# Mutating a minibinder against L-fucose mutarotase

Target, L-fucose mutarotase: MLKGIPTRIGSDLLKALADMGHGDLIIIADDFYPPITKTPGGVSIQAKGNTAAEMIEDILKLMPLDVDYCEHPVEYMVPDQDAGVSMDRPKVWDDAVEAVVRNGYAPKIVGEIERTKFYEKAGKAYVTVCTSERQPYGCFILQKGVL

Starting binder, 94 residues: GKFKYSSLSKAYVRAQLRAMMRVLEELIEELEKNADDEKALEEIIKKMEKLLENFEEYVESLPEENKEEGLMWYAFAAFLVKRAFKEFKKRRSQ

Here is the predicted structure of the unmutated complex.
């Protein structure tokens, strides 16, 4: 057990966060996300038993966001504009924004990214964290910054 | 269904304002719980001040159609902080 490390952050995730460079991406994925198909060559880490917002909260205690070089270093997945999806705003998006704000960031750094573009961007991610999140569109891209 | 790929949609803006208010309410509760811990109090006050700064900046960045609502939320947030600091100062002086 280490001082200052949230208990949700296992040794594999801690190593991944430490190894990520400035501008590298980490995916916080829902329970349905296929990490091998979407991030070939990347690292997949299992964080079952946790929601997406819980993992974001604890990751942000350790990993700085790229607020200096990226307009939206946190992005949540939204339906493609032309997909005809009708849904209420999922609570998981709001929970994630709260986690970002609680960690001292302005909420304007949280953006939206359409599902198709999400998967394209996710193909370049360093690591995917697979959570037990079951709310629709409960997937996020975080971009590591510098202290 | 309509989802705009835009960080400035009305639903998006209201969610951001609400998130800041919920976090502010949490910080006010933490201030009450840590009344006897000076180091914790200093940290909480710094977080509250940072949150208000972020709140003001966000409202200033809003398009005109959202600006009036944003200013109302910010004014209420600032009022809650002022009230919390007055109550805190009153108890420390007793």
């Amino acid at each position: 057990m280490l001082k200052g490390i949230p208990t949700r952050i296992g040794s594999d995730l801690l190593k991944a966060l430490a190894d990520m460079g400035h501008g590298d991406l980490i995916i916080i994925a829902d329970d349905f996300y296929p990490p091998i198909t979407k991030t070939p060559g990347g690292v997949s880490i299992q964080a079952k038993g946790n929601t997406a917002a819980e993992m974001i909260e604890d990751i942000l205690k350790l990993m700085p966001l790229d607020v200096d070089y990226c307009e939206h270093p946190v992005e949540y997945m939204v339906p493609d504009q032309d997909a005809g999806v009708s849904m209420d705003r999922p609570k998981v998006w709001d929970d994630a924004v709260e986690a970002v704000v609680r960690n001292g960031y302005a909420p304007k750094i949280v953006g939206e990214i359409e599902r198709t573009k999400f998967y394209e961007k996710a193909g370049k991610a360093y690591v995917t964290v697979c959570t037990s999140e079951r709310q629709p569109y409960g997937c996020f891209i975080l971009q590591k910054g510098v202290l | 269904g309509k989802f705009k790929y835009s960080s400035l949609s009305k639903a998006y803006v209201r969610a951001q304002l609400r998130a800041m208010m919920r976090v502010l309410e949490e910080l006010i509760e933490e201030l009450e719980k840590n009344a006897d811990d000076e180091k914790a109090l200093e940290e909480i006050i710094k977080k509250m001040e940072k949150l208000l700064e972020n709140f003001e900046e966000y409202v200033e960045s809003l398009p005109e159609e959202n600006k009036e609502e944003g200013l109302m939320w910010y004014a209420f947030a600032a009022f809650l902080v002022k009230r919390a600091f007055k109550e805190f100062k009153k108890r420390r002086s007793q």

The site centered on a target helix bearing D94, V97, E98, V101 and R102, followed by G104 through K108, with R89, V110 and E112 nearby. The binder's first helix lay along this surface, and its second approached the stretch around P107. All structures and binding effects here were computed, and none has been tested experimentally.

Each trial mutated the working design, the best binder up to that point, and was compared with it.

## The first helix against the target helix

Trial 1 made A15G in the binder's first helix, where alanine rested against target R89. Once it was made, the predicted interaction was strengthened. Glycine only grazed target R89 and D94, but binder R18 gained a salt bridge to D94, despite nearing the like-charged R89. Removing the methyl group may have let the helix settle more favorably. A15G joined the working design.

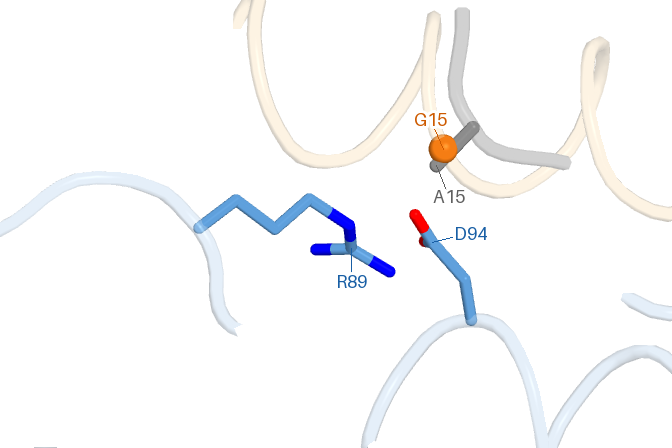
A15G near target R89 and D94, with the old side chain gray, the new orange and target residues blue. Dashes in these pictures mark polar contacts in a single prediction; a bond that most other predictions lack is treated as absent in the text.

Trial 2 tried A19V one turn along, where alanine sat against target V97 and E98. The variant's predicted affinity decreased sharply. Valine reached target D94 and V101 as well, but more contact need not mean a better fit: its branched side chain probably crowded a closely fitted spot.

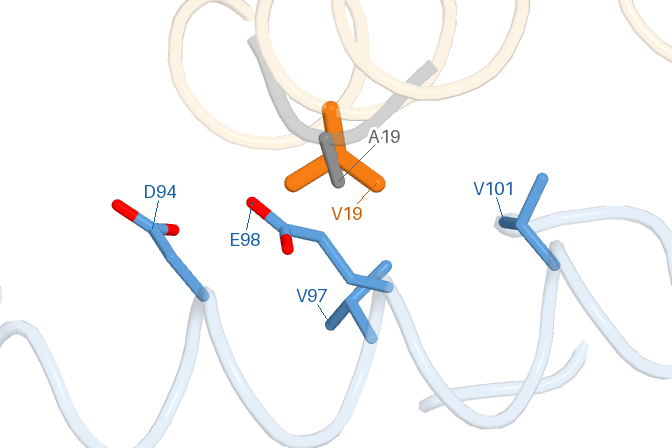
A19V with target D94, V97, E98 and V101.

Trial 3 combined G15S, at the glycine skimming target R89 and D94, with A19I, at the alanine facing target V97 and E98. After these mutations, the binder was expected to bind more loosely. Serine hydrogen-bonded to D94 and isoleucine touched the same residues valine had, while binder Y12 lost its hold on target V110 and E112. Added bulk may have displaced the helix, though neither mutation could be blamed alone.

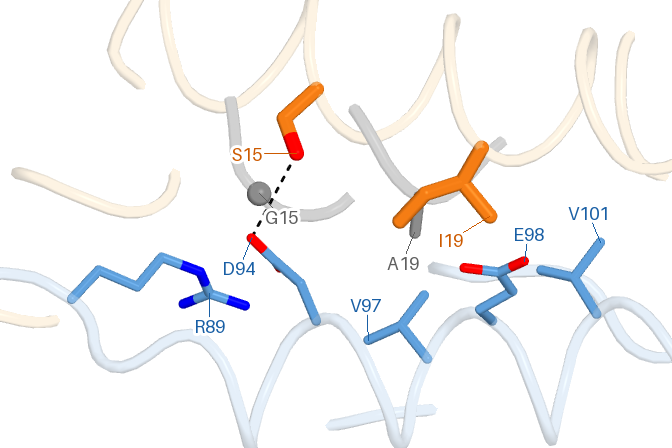
G15S and A19I with target R89, D94, V97, E98 and V101.

## Around the hydrophobic patch and the N-terminal loop

Trial 4 introduced L51E in the second helix, where leucine lightly touched target V101. With this mutation, the modeled interaction was severely undermined, and the binder could not be placed reliably. A charge beside the hydrophobic patch may have been costly to bury, or may have disturbed the binder's own packing.

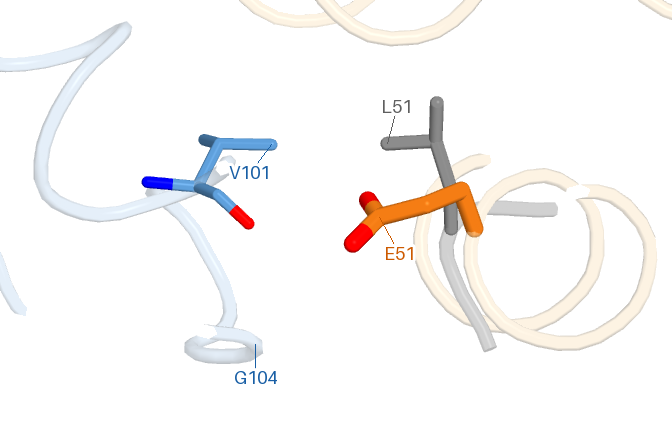
L51E near target V101 and G104, with the variant overlaid on the earlier pose.

Trial 5 made F3Y in the binder's N-terminal loop, where phenylalanine by then only brushed target P79. The variant's computed affinity increased. Tyrosine formed no lasting contact with the target, so the contacts did not explain the gain. F3Y was carried forward.

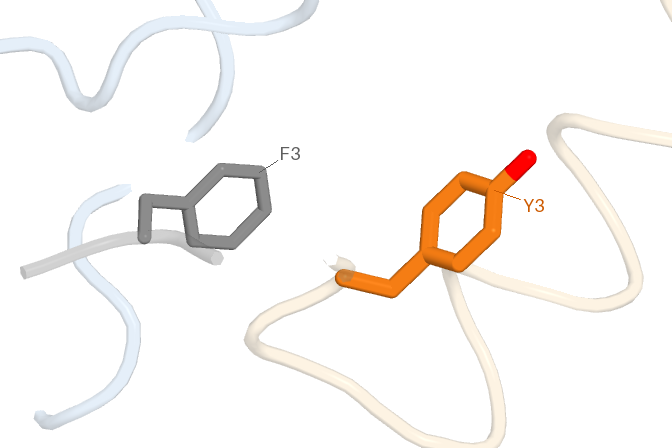
F3Y, with the old binder overlaid on the new pose and no target residue close enough to show.

Trial 6 tested V23N in the first helix, where valine nestled among target E98, V101 and R102. After V23N, the binder was predicted to bind far more loosely, and its position became uncertain. Asparagine is similar in size but polar, and probably suited the nonpolar surface of V101 poorly.

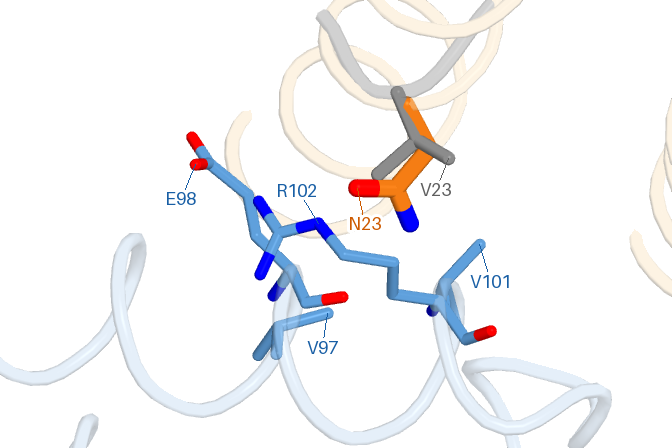
V23N near target V97, E98, V101 and R102, with the variant overlaid on the earlier pose.

## Polar residues along the first helix

Trial 7 paired Y5D, at a loop tyrosine that no longer held any steady target contact, with E26Q, at a glutamate that formed a salt bridge to target R102 near the like-charged E98. Once both were made, the predicted interaction was weakened. Aspartate stayed unengaged, and glutamine hydrogen-bonded to R102. The lost salt bridge or the loop's new negative charge could have been responsible.

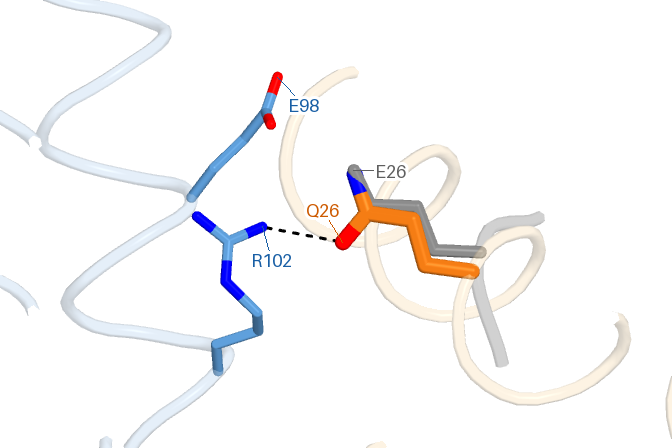
E26Q with target E98 and R102.

Trial 8 made R18K, replacing the arginine that paired with target D94 close to R89. The variant's modeled affinity decreased. Lysine kept the charge but hardly reached D94, suggesting that the salt bridge needed arginine's length and broad guanidinium group.

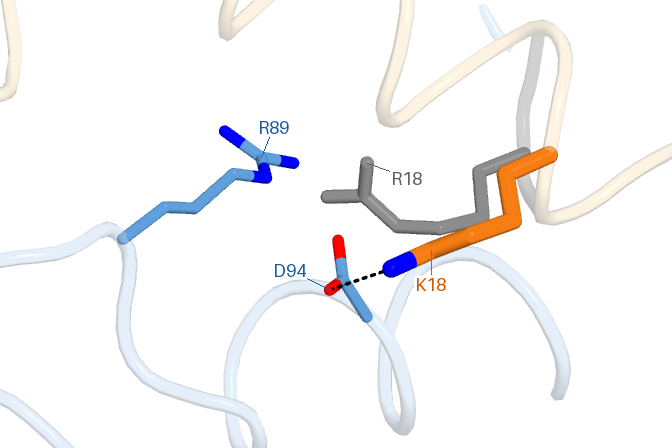
R18K with target R89 and D94.

Trial 9 tried G15Q, at the glycine in faint contact with target R89 and D94. After this mutation, much looser binding was expected. Glutamine pressed against D94 and the binder shifted, costing Y12 and Q16 their hydrogen bonds to the target backbone. Together with the alanine and serine results, this suggested little room for any side chain here.

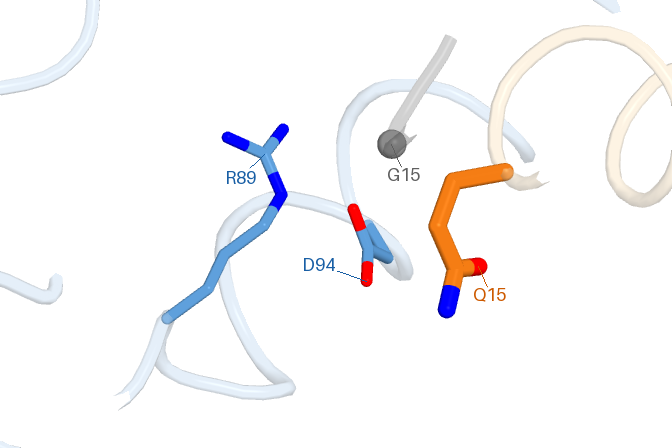
G15Q with target R89 and D94.

Trial 10 shortened a side chain with Q16N. The glutamine had hydrogen-bonded to target R89 and the P107 backbone while lying against V97 and P107. With the mutation made, the computed interaction was essentially preserved. Asparagine retained only nonpolar contact with P107, but a new hydrogen bond from the backbone of binder S6 to target E112 may have compensated. The working design kept Q16.

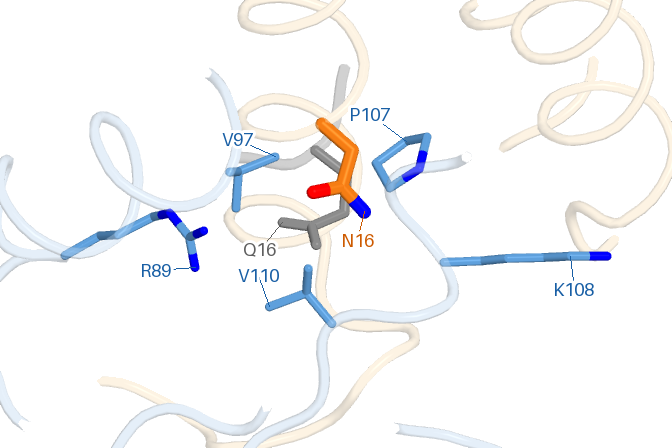
Q16N with target R89, V97, P107, K108 and V110.

## The helix face and its flanks

Trial 11 combined A19N and V23L, whose original side chains together covered target V97, E98, V101 and R102. The variant's predicted affinity fell steeply. The binder adopted a different pose, with asparagine against target Y119 and leucine against target P34. The larger pair probably no longer fitted the original site, though their separate effects were unknown.

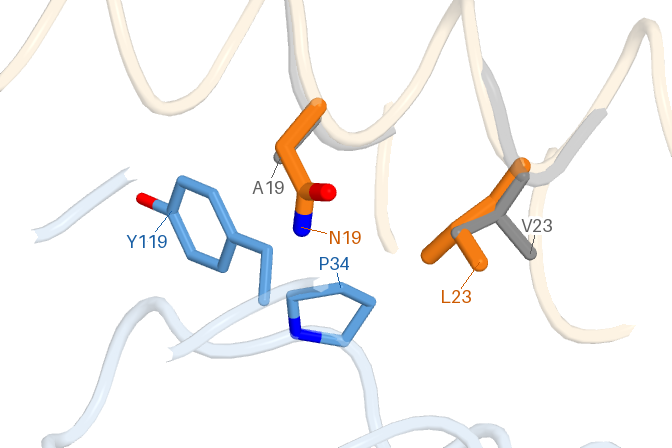
A19N and V23L with target P34 and Y119, with the old binder overlaid on the new pose.

Trial 12 made Y12W and S61E. In the first helix, Y12 had hydrogen-bonded to the target's V110 backbone and leaned on E112; in the second, S61 had grazed target K108. After both mutations, the binder was modeled to bind far more loosely. Tryptophan hydrogen-bonded to target Y76 and touched R89 and V110, while glutamate formed a salt bridge with K108. Losing tyrosine's backbone hydrogen bond may have outweighed these additions, but neither mutation was tested alone.

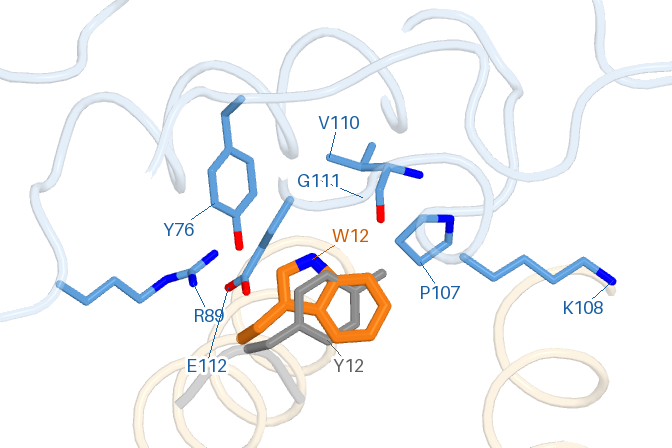
Y12W with target Y76, R89, P107, K108, V110, G111 and E112.

Trial 13 introduced K4Y in the loop and A11L in the first helix, at residues that just reached target Q81 and R89, respectively. Once they were made, the predicted interaction was undermined. Tyrosine lay against target S86, and leucine remained marginal to R89. The pose shifted and binder Q16 lost its hydrogen bond to the target's P107 backbone, perhaps to accommodate either larger side chain.

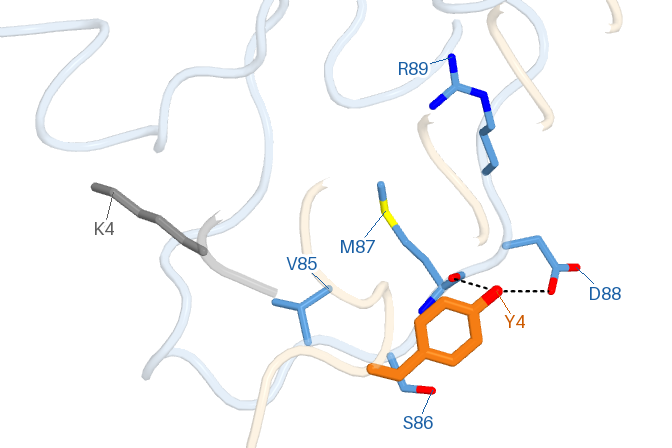
K4Y with target V85 through R89, with the old binder overlaid on the new pose.

## The second helix and the interface edges

Trial 14 paired Y5R, at the unengaged loop tyrosine, with Y58F in the second helix, where tyrosine rested on target P107 and K108. The variant's computed affinity increased. Arginine lightly touched target E112, phenylalanine kept tyrosine's contacts, and binder E57 came against K108. A positive charge near the acidic E112 may have helped, as may removal of the hydroxyl at position 58. Both mutations entered the working design.

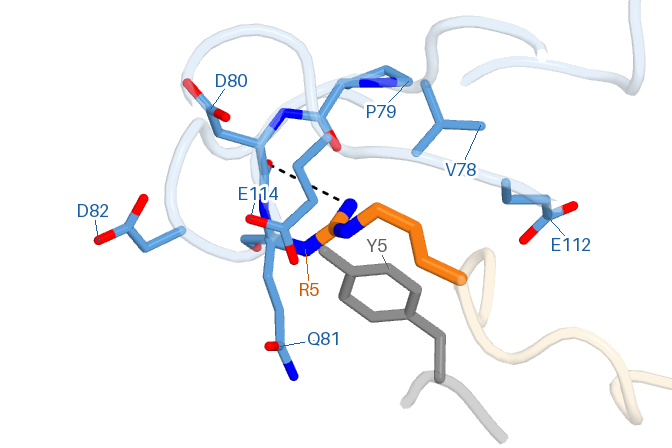
Y5R with target V78 through D82, E112 and E114.

Trial 15 combined A11S, at the alanine skimming target R89, with E26Q, at the salt bridge to target R102. After these mutations, the binder was expected to bind about as before. Serine stayed peripheral, and glutamine again hydrogen-bonded to R102. Relief of repulsion from target E98 may have offset the lost salt bridge. This hinted, without proof, that Y5D had caused the loss in trial 7. Neither mutation was kept.

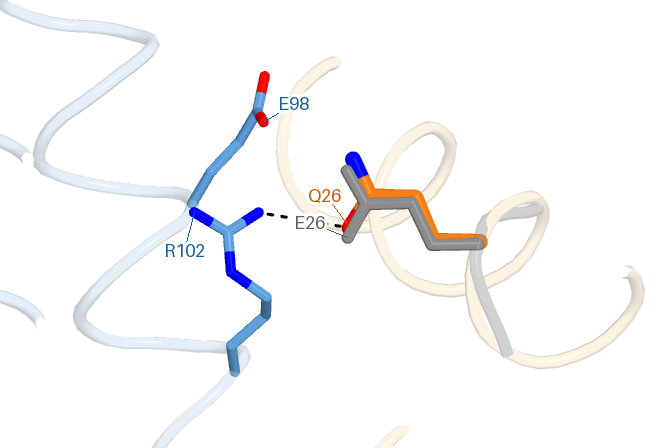
E26Q beside target E98 and R102.

Trial 16 made I45V at a second-helix position with no persistent target contact. With it, the modeled interaction was preserved. Valine also stayed off the interface, which probably explained the tolerance, although binder Y12 lost contact with target E112. The working design retained I45.

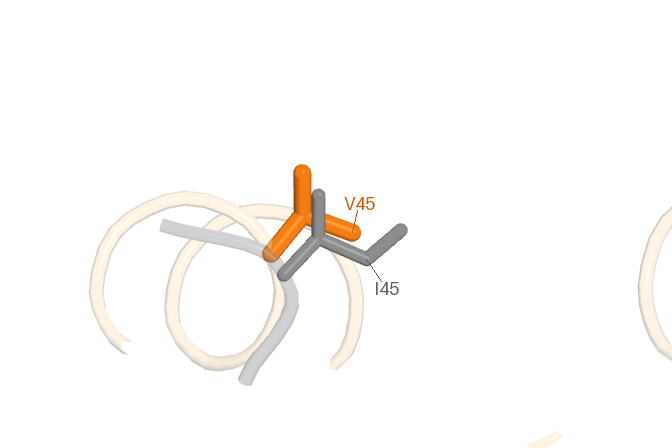
I45V, with no target residue close enough to show.

Trial 17 combined A11S, again at the fringe of target R89, with F58Y, at the ring against target P107 and K108. The variant's predicted affinity decreased. Serine still only brushed R89, while tyrosine touched K108 but not P107. Binder Q16 lost its contacts with target R89 and V97, and binder E57 no longer lay against K108. Since A11S had appeared in a neutral variant, the hydroxyl at position 58 was the likelier cause.

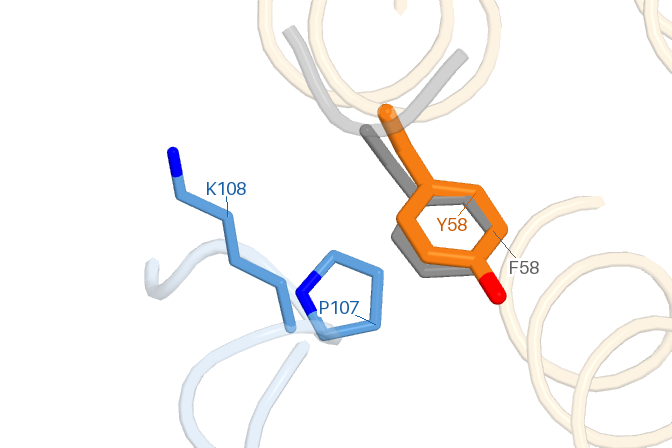
F58Y with target P107 and K108.

Trial 18 tested F58Y alone, at the same ring on target P107 and K108. After this mutation, the binder was predicted to bind far more loosely. Tyrosine touched both residues, but binder E57 lost its salt bridge to K108, and binder Q16 its hydrogen bond to target R89. The hydroxyl apparently disturbed the surrounding fit, supporting a contribution from Y58F in trial 14. The contacts did not explain why the loss exceeded that in trial 17.

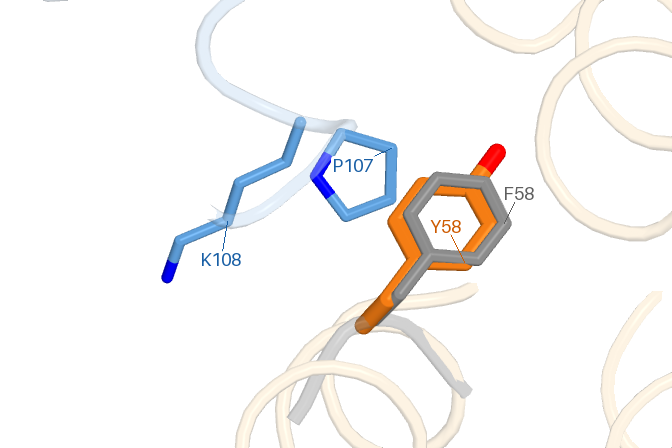
F58Y alone, with target P107 and K108.

## What the target favors

The best design carried F3Y, Y5R, A15G and Y58F. It was predicted to bind far better than the starting binder, with a confidently modeled interface.

Final sequence: GKYKRSSLSKAYVRGQLRAMMRVLEELIEELEKNADDEKALEEIIKKMEKLLENFEEFVESLPEENKEEGLMWYAFAAFLVKRAFKEFKKRRSQ

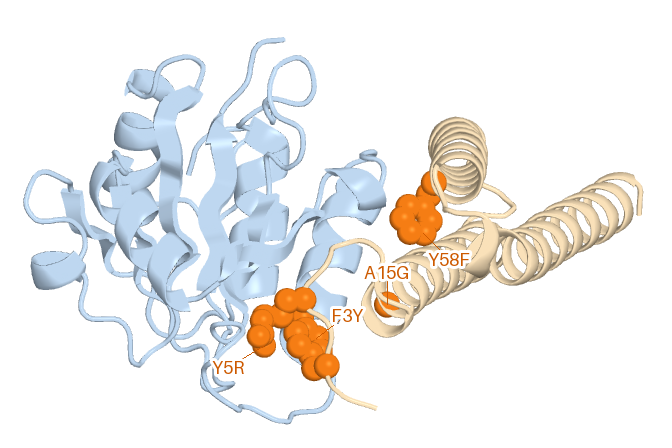
The final complex, with the target pale blue, the binder pale orange and side chains that differ from the start as orange spheres.

The predictions favored a close, nonpolar fit over target V97, V101 and P107, supplied by binder A19, M20, V23, L51 and F58. Glycine was preferred at binder position 15, alanine at 19, valine at 23, leucine at 51, and phenylalanine over tyrosine at 58.

Around this core, the favored design paired binder R18, R22, E26 and E57 with target D94, E98, R102 and K108, respectively. Binder Y12, Q16 and N54 hydrogen-bonded to the target backbone. Arginine outperformed lysine at 18, whereas Q16 and E26 appeared more replaceable. The loop residues Y3 and R5 were retained without a clear structural explanation.

The predictions argued against added bulk at binder positions 15 and 19, polar or charged replacements at 23 and 51, and a ring hydroxyl at 58. New contacts were a poor guide when they came at the expense of the existing fit.